# Fitting a helical minibinder to a YbaB/EbfC family protein

This site poses a mixed chemical problem. Its helices present greasy methionine, valine, leucine and phenylalanine side chains, while a long adjoining loop presents backbone groups, arginines and aspartates. A binder has to cover the former without leaving the latter cut off from water and short of partners.

The target is a YbaB/EbfC family nucleoid-associated protein from Actinomycetes, and the binder is a 64-residue design with two helices. All structures and binding effects described here are computed, and none has been measured.

Target sequence: MARADAAMVVDYERMAEQVRAVQREIAGISETSESDDGLIAATVDARGELVDLRLDPRIFRQPDSSALAAEVLHVYRDAREAAQCRAFEASAALLPRGATRAGTDLDFDPALHELDRLSRARGEDR

Starting binder: SLSEEDKDELMKNHFYLLFLLHAQRKLFAKIENGTATDAEKERYRRISRNIEKTKERIEEIESQ

A model of the two together, with the target as the first chain:
Amino acid sequence: MARADAAMVVDYERMAEQVRAVQREIAGISETSESDDGLIAATVDARGELVDLRLDPRIFRQPDSSALAAEVLHVYRDAREAAQCRAFEASAALLPRGATRAGTDLDFDPALHELDRLSRARGEDR
Amino acid sequence: SLSEEDKDELMKNHFYLLFLLHAQRKLFAKIENGTATDAEKERYRRISRNIEKTKERIEEIESQ
Repeated sequence: MARADAAMVVDYERMAEQVRAVQREIAGISETSESDDGLIAATVDARGELVDLRLDPRIFRQPDSSALAAEVLHVYRDAREAAQCRAFEASAALLPRGATRAGTDLDFDPALHELDRLSRARGEDR
Repeated sequence: SLSEEDKDELMKNHFYLLFLLHAQRKLFAKIENGTATDAEKERYRRISRNIEKTKERIEEIESQ
């Protein structure tokens, strides 16, 4: 009896399709966080880039540039963390139990190249 | 014989191994160039251990 049906268990084409779907989901991630008073909002994408910053004019009623800068950083960090969590959640379906965000590289292009190579080696056209 | 759950876990471990091997090569290149930070050297060691654990897990699943 063939152990594991190893040839069938590793469906590299299916995995490559799943990886591409996850890449598309991650590319669409945009997370917005607001300050407690709602006067500051930051939007961050999956790469950690700040793509929008909203400042309500009421912030300038009591001008405190140090407090403003600190609150902007806080809101940005919250949005970035949310975007990173979303990206990891999207990738978790591809990963074995026990994989961690700290140990995961979200650059999928090299892995897709290897999956395509392995799929061709197994599936030999004809 | 493997269940569908075991087959899925096996595929995920093979995929994770590809990630880890790529990350290891990138960090090894930095180490060889002398441009790796202490944090990157530590990450290289973690990835290397995870590669071995992932290989062991694949073998465990395949030998059921």

Each variant is built on the template, meaning the best design so far, and compared with it. Target residues are always labelled as such; all others belong to the binder.

## 1. Lys12 to Tyr, Tyr16 to Ala, Arg46 to Lys

On helix 1, Lys12 hydrogen-bonds to the backbone of target Ala93, and Tyr16 rests on target Pro96 and Ala99. Arg46, on helix 2, grazes target Ala102. These mutations are expected to hurt, and the variant has no reliable placement. Disturbing two contacts near the start of the loop is a plausible cause.

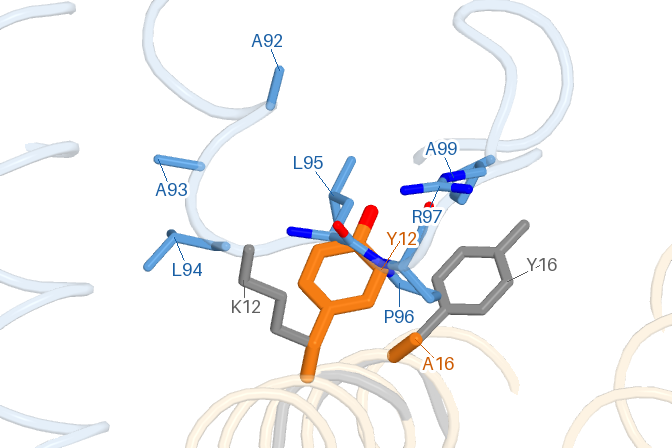
Lys12 to Tyr and Tyr16 to Ala laid onto the template's pose near target Ala93 and Pro96, with old side chains gray, new ones orange and target residues blue. Each close-up shows one of several predicted models, with close polar atoms joined by dashes; the discussion ignores those that don't recur across predictions.

## 2. Phe15 to Gln, Ala23 to Tyr

Phe15 sits in a hydrophobic patch that includes target Met15, Val19, Leu94, Phe108 and Leu115, while Ala23 has no lasting contact. The pair is expected to hurt. No dependable pose emerges, probably because a polar amide is a poor substitute for a ring among greasy side chains.

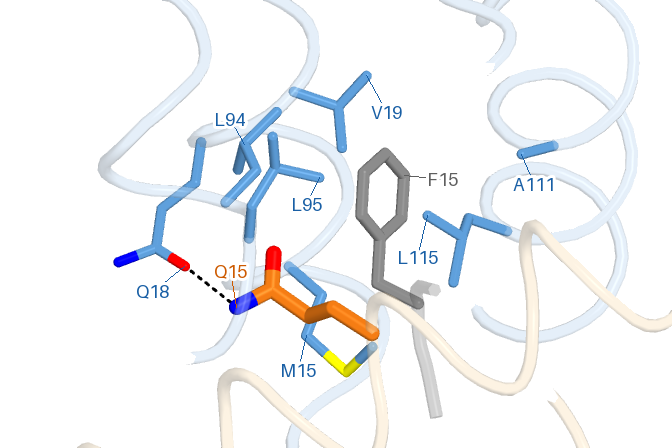
Phe15 to Gln among target Met15, Val19, Leu94 and Leu115.

## 3. Tyr16 to Phe, His22 to Glu, Gln64 to Met

Tyr16 lies against target Pro96 and Ala99, His22 meets target Pro110, and the terminal Gln64 is free of the interface. This variant is expected to hurt binding, and its pose is uncertain. Glu22 may be repelled by the target loop's aspartates, though the missing tyrosine hydroxyl could also matter.

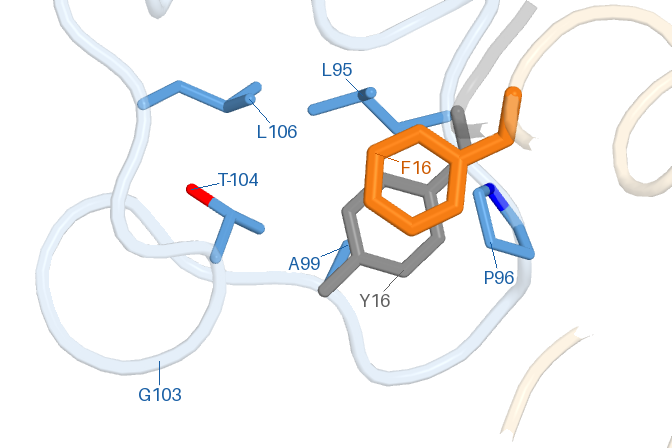
Tyr16 to Phe beside target Leu95, Pro96 and Ala99.

## 4. Met11 to Trp, Arg43 to Asn

Met11 touches target Met15, and Arg43 brushes target Asp105. The expected effect is neutral, so the template stays. Trp11 additionally reaches target Gln18 and Leu94, but Lys12 loses its backbone hydrogen bond and Phe15 loses target Met15. The gains and losses may cancel.

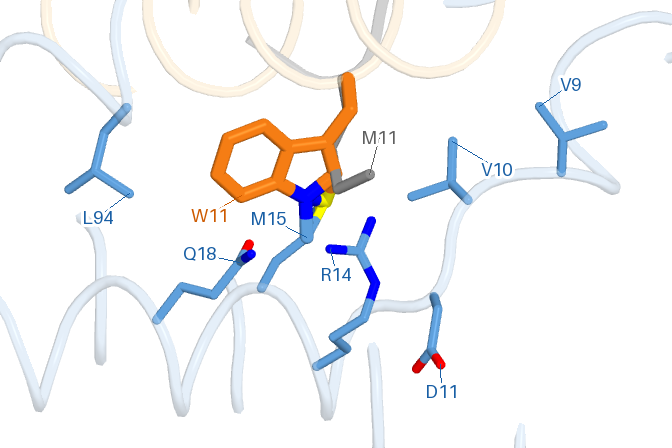
Met11 to Trp near target Met15, Gln18 and Leu94.

## 5. Tyr16 to His, Leu18 to Tyr, His22 to Phe

Tyr16 covers target Pro96 and Ala99, Leu18 contacts target Glu114, Leu115 and Leu118, and His22 touches target Pro110. Changing all three is expected to hurt. With no trustworthy pose to inspect, the contacts cannot show which mutation is responsible.

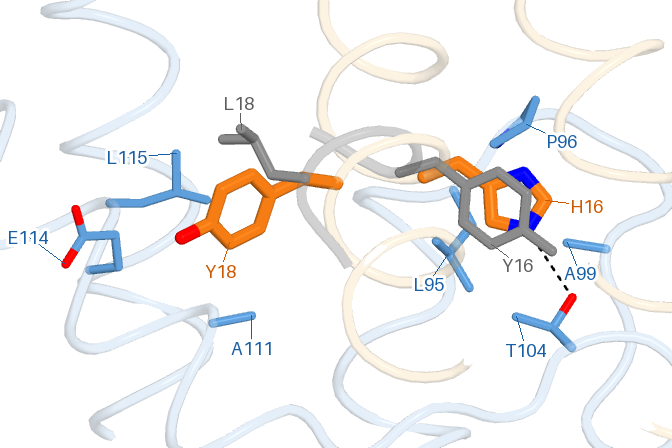
Tyr16 to His and Leu18 to Tyr, with target Pro96, Glu114 and Leu115.

## 6. Lys7 to Phe, His22 to Met

Lys7 only skims target Val9, while His22 leans on target Pro110. Making both hydrophobic is expected to hurt, and the binder's position becomes unclear. One reading is that methionine lacks the polar ring that suits the neighbourhood of the target's aspartates.

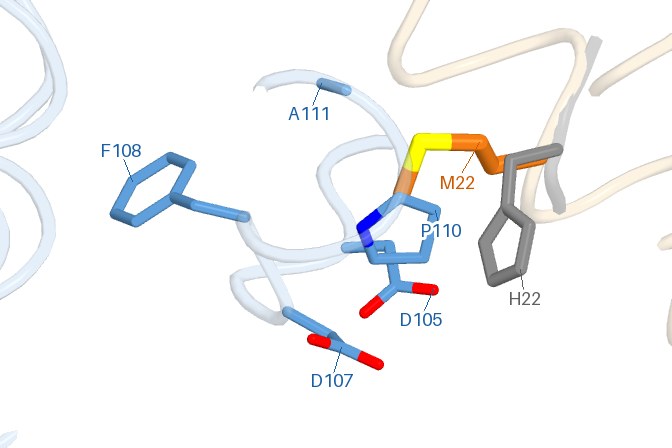
His22 to Met laid onto the template's pose near target Asp107 and Pro110.

## 7. Tyr16 to Trp, Arg46 to Ala

Tyr16 rests on target Pro96 and Ala99, and Arg46 just reaches target Ala102. Together the mutations are expected to help greatly, and this variant becomes the template.

Trp16 keeps both contacts and adds target Leu95, which Phe15 gives up. Glu9 now hydrogen-bonds to the backbone of target Arg97, while Ala46 remains marginal. The broad indole probably covers the loop better, and removing the long arginine may give the loop room. Neither mutation is tested alone.

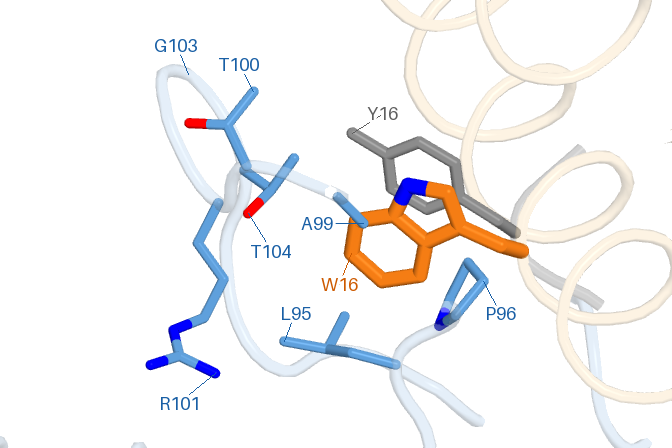
Tyr16 to Trp against target Leu95, Pro96 and Ala99.

## 8. Met11 to Leu, Leu18 to Gln, Phe19 to Thr

In the new template, Met11 touches target Arg14 and Met15, Leu18 meets target Glu114 and Leu115, and Phe19 spans target Thr104, Asp107 and Phe108. The set is expected to help, and all three mutations are carried forward.

Leu11 lies against target Tyr12 and Met15, Gln18 against target Ala111, and Thr19 against target Phe108. Asp8 loses a salt bridge to target Arg14, but Trp16 gains target Leu106 and His22 hydrogen-bonds to target Asp107. A smaller residue at 19 may let the loop approach its neighbours.

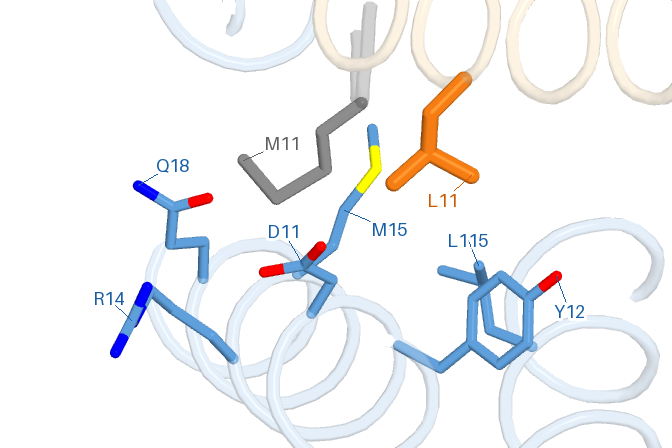
Met11 to Leu beside target Tyr12, Arg14 and Met15.

## 9. Thr19 to Phe, His22 to Tyr

Thr19 contacts target Phe108, and His22 bonds to target Asp107 while touching target Pro110. This pair is expected to hurt badly. Phe19 regains its earlier contacts, yet Tyr22 keeps only target Pro110, Lys26 loses its salt bridge to target Asp107, and Trp16 loses target Leu106. The larger rings seem to displace the polar contacts around that aspartate.

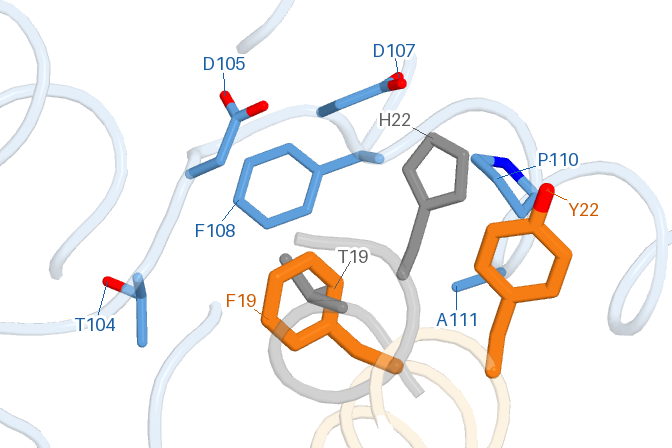
Thr19 to Phe and His22 to Tyr, with target Asp107, Phe108 and Pro110.

## 10. Glu9 to Asp, Phe15 to Arg

Glu9 bonds to the backbone of target Arg97, and Phe15 fills the hydrophobic patch. The mutations are expected to hurt severely, leaving no credible pose. Burying arginine's charge is probably costly, and the shorter aspartate may fall short of the loop.

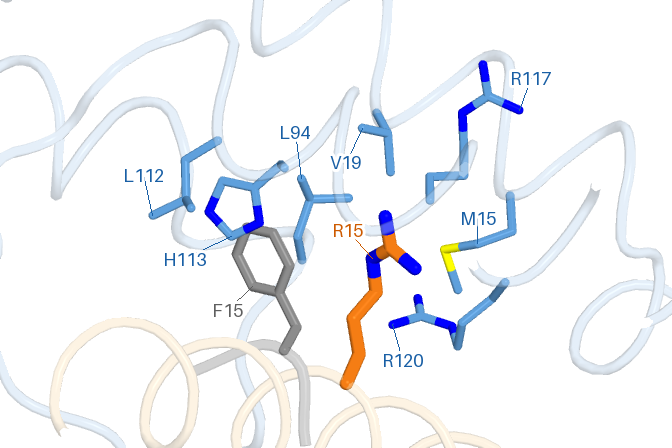
Phe15 to Arg near target Met15, Val19 and Leu94.

## 11. Ala23 to Gln, Asn50 to Asp

Ala23 grazes target Asp105, while Asn50 on helix 2 hydrogen-bonds to target Thr100 and the backbone of target Ala102. The change is expected to hurt, even though Gln23 forms hydrogen bonds with target Thr104 and Asp105. Asp50 keeps only the bond to target Thr100, perhaps because it lacks asparagine's donor group, and His22 parts from target Asp107.

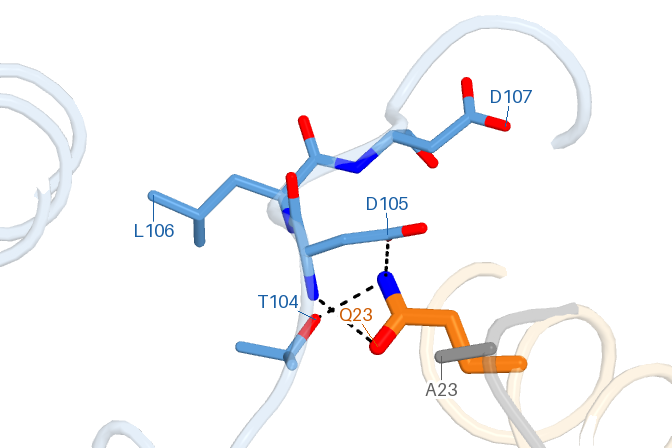
Ala23 to Gln beside target Thr104 and Asp105.

## 12. Gln18 to Leu, His22 to Phe, Ile47 to Val

Gln18 touches target Ala111, His22 bonds to target Asp107, and Ile47 lies over target Gly103 and Thr104. This variant is expected to hurt a great deal. Leu18 and Phe22 add contacts along the target helix, but phenylalanine cannot supply histidine's hydrogen bond. Val47 loses target Thr104, and Trp16, Ala46 and Asn50 also shed loop contacts, which apparently outweighs the gains.

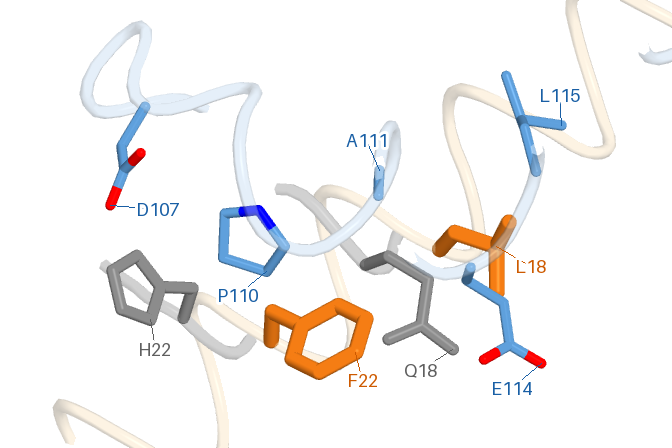
His22 to Phe and Gln18 to Leu, with target Asp107, Pro110, Ala111 and Glu114.

## 13. Glu9 to Ser, Gln18 to Phe

Glu9 engages target Pro96 and Arg97, and Gln18 meets target Ala111. Replacing them is expected to hurt greatly. Phe18 spreads over target Pro110, Ala111 and Glu114, but Ser9 holds nothing steadily, and Trp16, His22 and Ala46 lose some loop packing. Serine is probably too short, and the ring may shift the binder away from the loop.

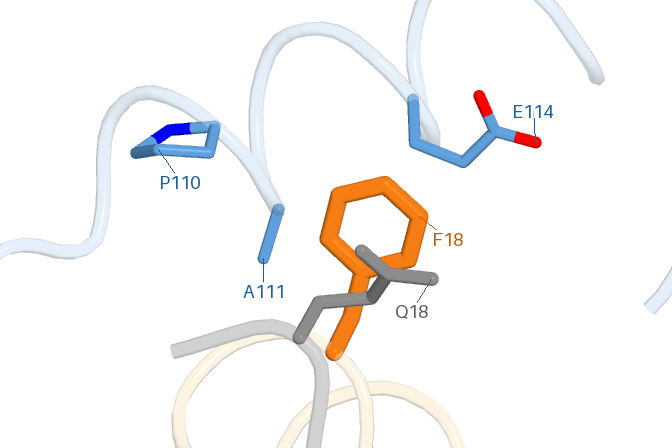
Gln18 to Phe against target Pro110, Ala111 and Glu114.

## 14. Leu20 to Phe, Ile47 to Phe

Leu20 lightly brushes target Thr104, and Ile47 covers target Gly103 and Thr104. Two phenylalanines here are expected to hurt badly. The variant cannot be placed with confidence; there may be too little room for rings beside this part of the loop.

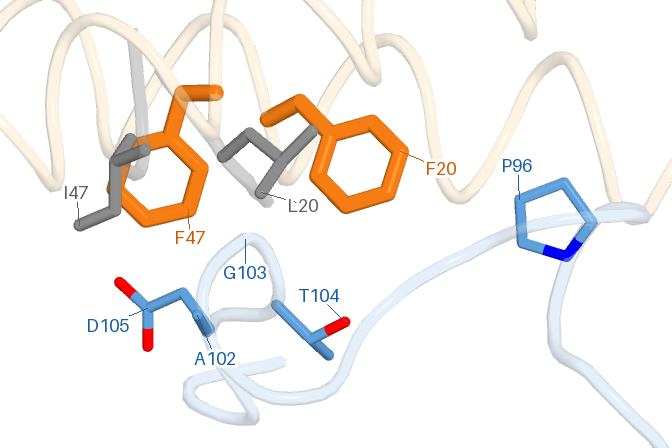
Ile47 to Phe and Leu20 to Phe near target Gly103 and Thr104.

## 15. Asn13 to Ser, Gln24 to Glu, Arg57 to Gln

Asn13 touches target Pro96, whereas Gln24 and Arg57 have no stable target partner. The trio is expected to help and joins the template.

Ser13 keeps the proline contact, and Glu24 stays off the interface. Gln57 hydrogen-bonds to the backbone of target Arg97, and Asn50 gains a bond to the backbone of target Thr100. These bonds may explain the gain, along with removing a positive charge near a target arginine.

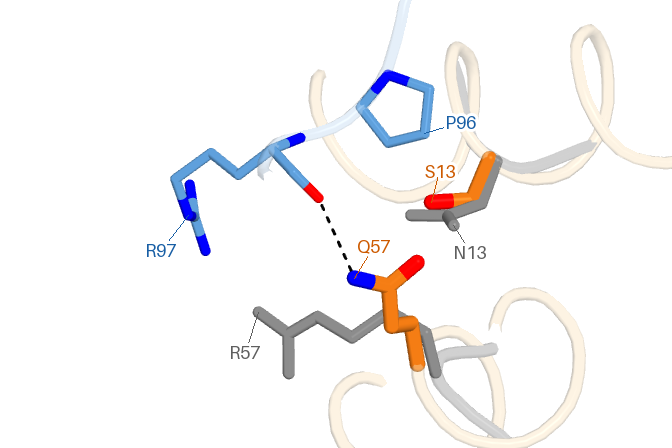
Asn13 to Ser and Arg57 to Gln beside target Pro96 and Arg97.

## 16. Glu9 to Arg, Ala46 to Asp, Ile47 to Phe

Glu9 now holds target Arg97 by both a salt bridge and a backbone hydrogen bond. Ala46 sits on target Ala102, and Ile47 on target Gly103 and Thr104. The mutations are expected to hurt severely. Arg9 and Phe47 make no lasting contact, and Asp46 hardly reaches the target. Charge reversal and added bulk probably push the loop away.

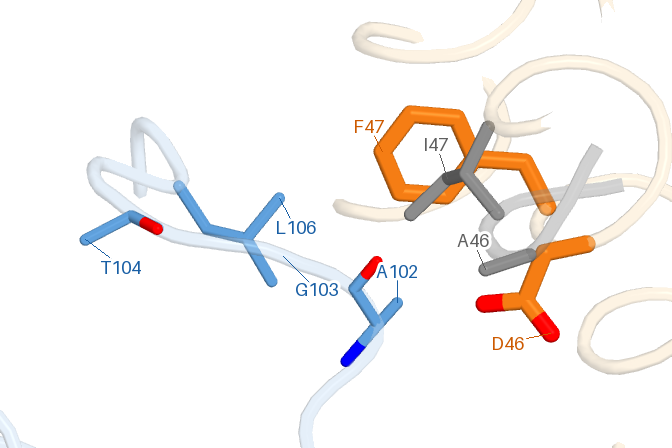
Ile47 to Phe and Ala46 to Asp, with target Ala102, Gly103 and Thr104.

## 17. Lys26 to Phe, Leu27 to Ile, Asn50 to Asp

Lys26 forms salt bridges with target Asp105 and Asp107, Leu27 skims target Gly103, and Asn50 bonds to target Thr100 and Ala102. This combination is expected to hurt. Phe26 and Ile27 find no steady partner, and Asp50 retains a bond to target Thr100 but loses the backbone bonds. Forfeiting these polar pairings is the likely cost.

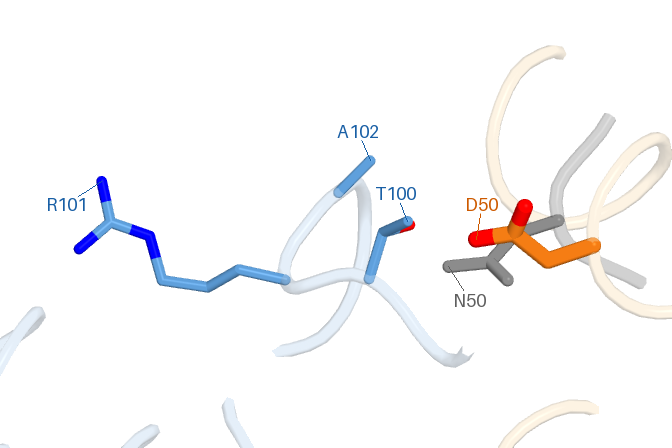
Asn50 to Asp near target Thr100, Arg101 and Ala102.

## 18. Glu9 to Gln, Phe15 to Glu, Gln57 to Ile

Glu9 and Gln57 both hold target Arg97, and Phe15 occupies the hydrophobic patch. The variant is expected to hurt greatly and yields no reliable pose. A carboxylate in the patch is a likely cause, compounded by losing the charge at 9 and the amide at 57.

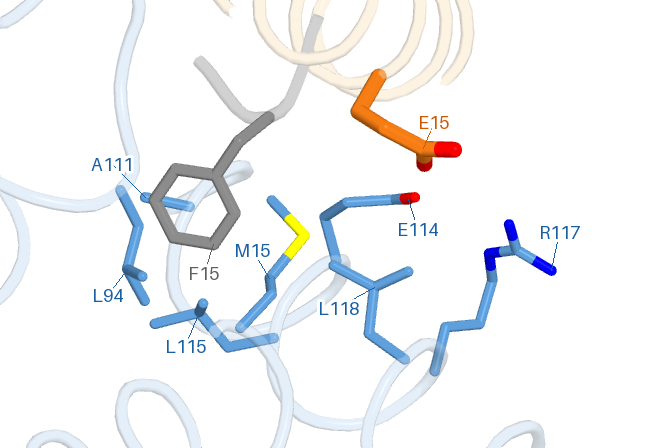
Phe15 to Glu among target Met15, Leu94, Ala111 and Leu115.

## 19. Ser13 to Gln, Phe15 to Leu, Gln18 to Arg

Ser13 touches target Pro96, Phe15 spans the patch, and Gln18 contacts target Ala111. The mutations are expected neither to help nor to hurt appreciably, so the template is kept.

Leu15 covers less of the patch, and His22 loses its hydrogen bond. However, Gln13 bonds to the backbone of target Arg97, and Arg18 forms a salt bridge with target Glu114, albeit near the like charge of target Arg117. Leucine probably preserves enough hydrophobic contact for the new bonds to compensate.

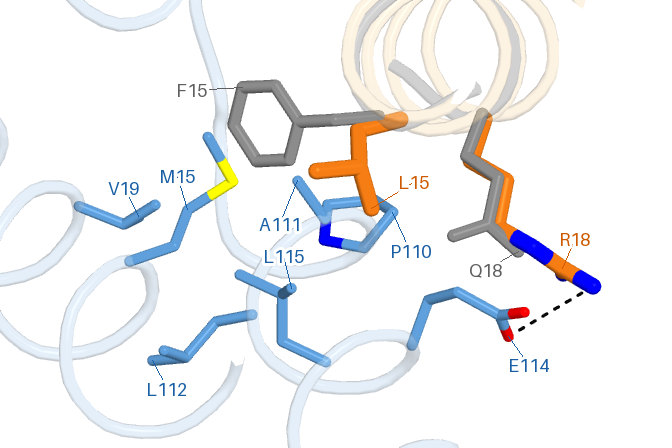
Phe15 to Leu and Gln18 to Arg, with target Ala111, Glu114 and Leu115.

## The resulting design and what the target favors

The best design is variant 15, which is predicted to bind far better than the starting binder. It combines the mutations of variants 7, 8 and 15.

Final binder: SLSEEDKDELLKSHFWLQTLLHAERKLFAKIENGTATDAEKERYRAISRNIEKTKEQIEEIESQ

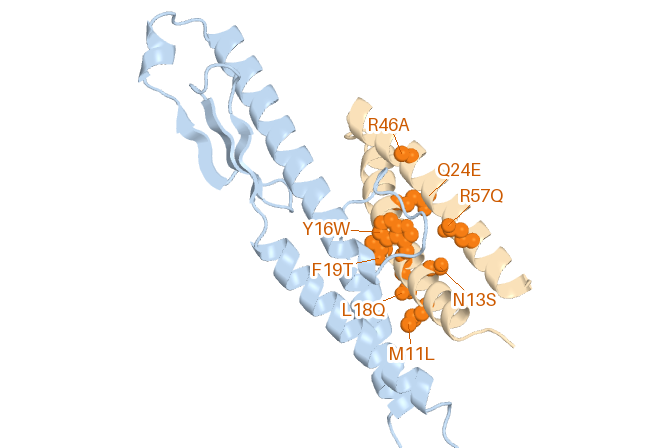
The final complex, with the target pale blue, the binder pale orange and side chains that differ from the start as orange spheres.

Because mutations always come in groups, preferences at single positions are inferences. The predictions favor a hydrophobic core on helix 1, with Phe15 in the patch between the target's helices, Leu11 beside it, and the large Trp16 against the loop. Leucine can be tolerated at 15, but every variant with a polar or charged residue there fares worse.

Around this core, the predictions favor polar side chains matched to the loop and its edges: Glu9 for target Arg97, His22 and Lys26 for the target's aspartates, and hydrogen-bond donors at 12, 43, 50, 53 and 57 for its backbone. Small residues at 19 and 46, glutamine at 18 and isoleucine at 47 appear to let the loop settle close.

They disfavor replacing Glu9 or His22, aspartate at 50, and aromatic rings at 18 or 47. Above all, extra hydrophobic contact is not expected to pay when it costs the binder its hold on the loop.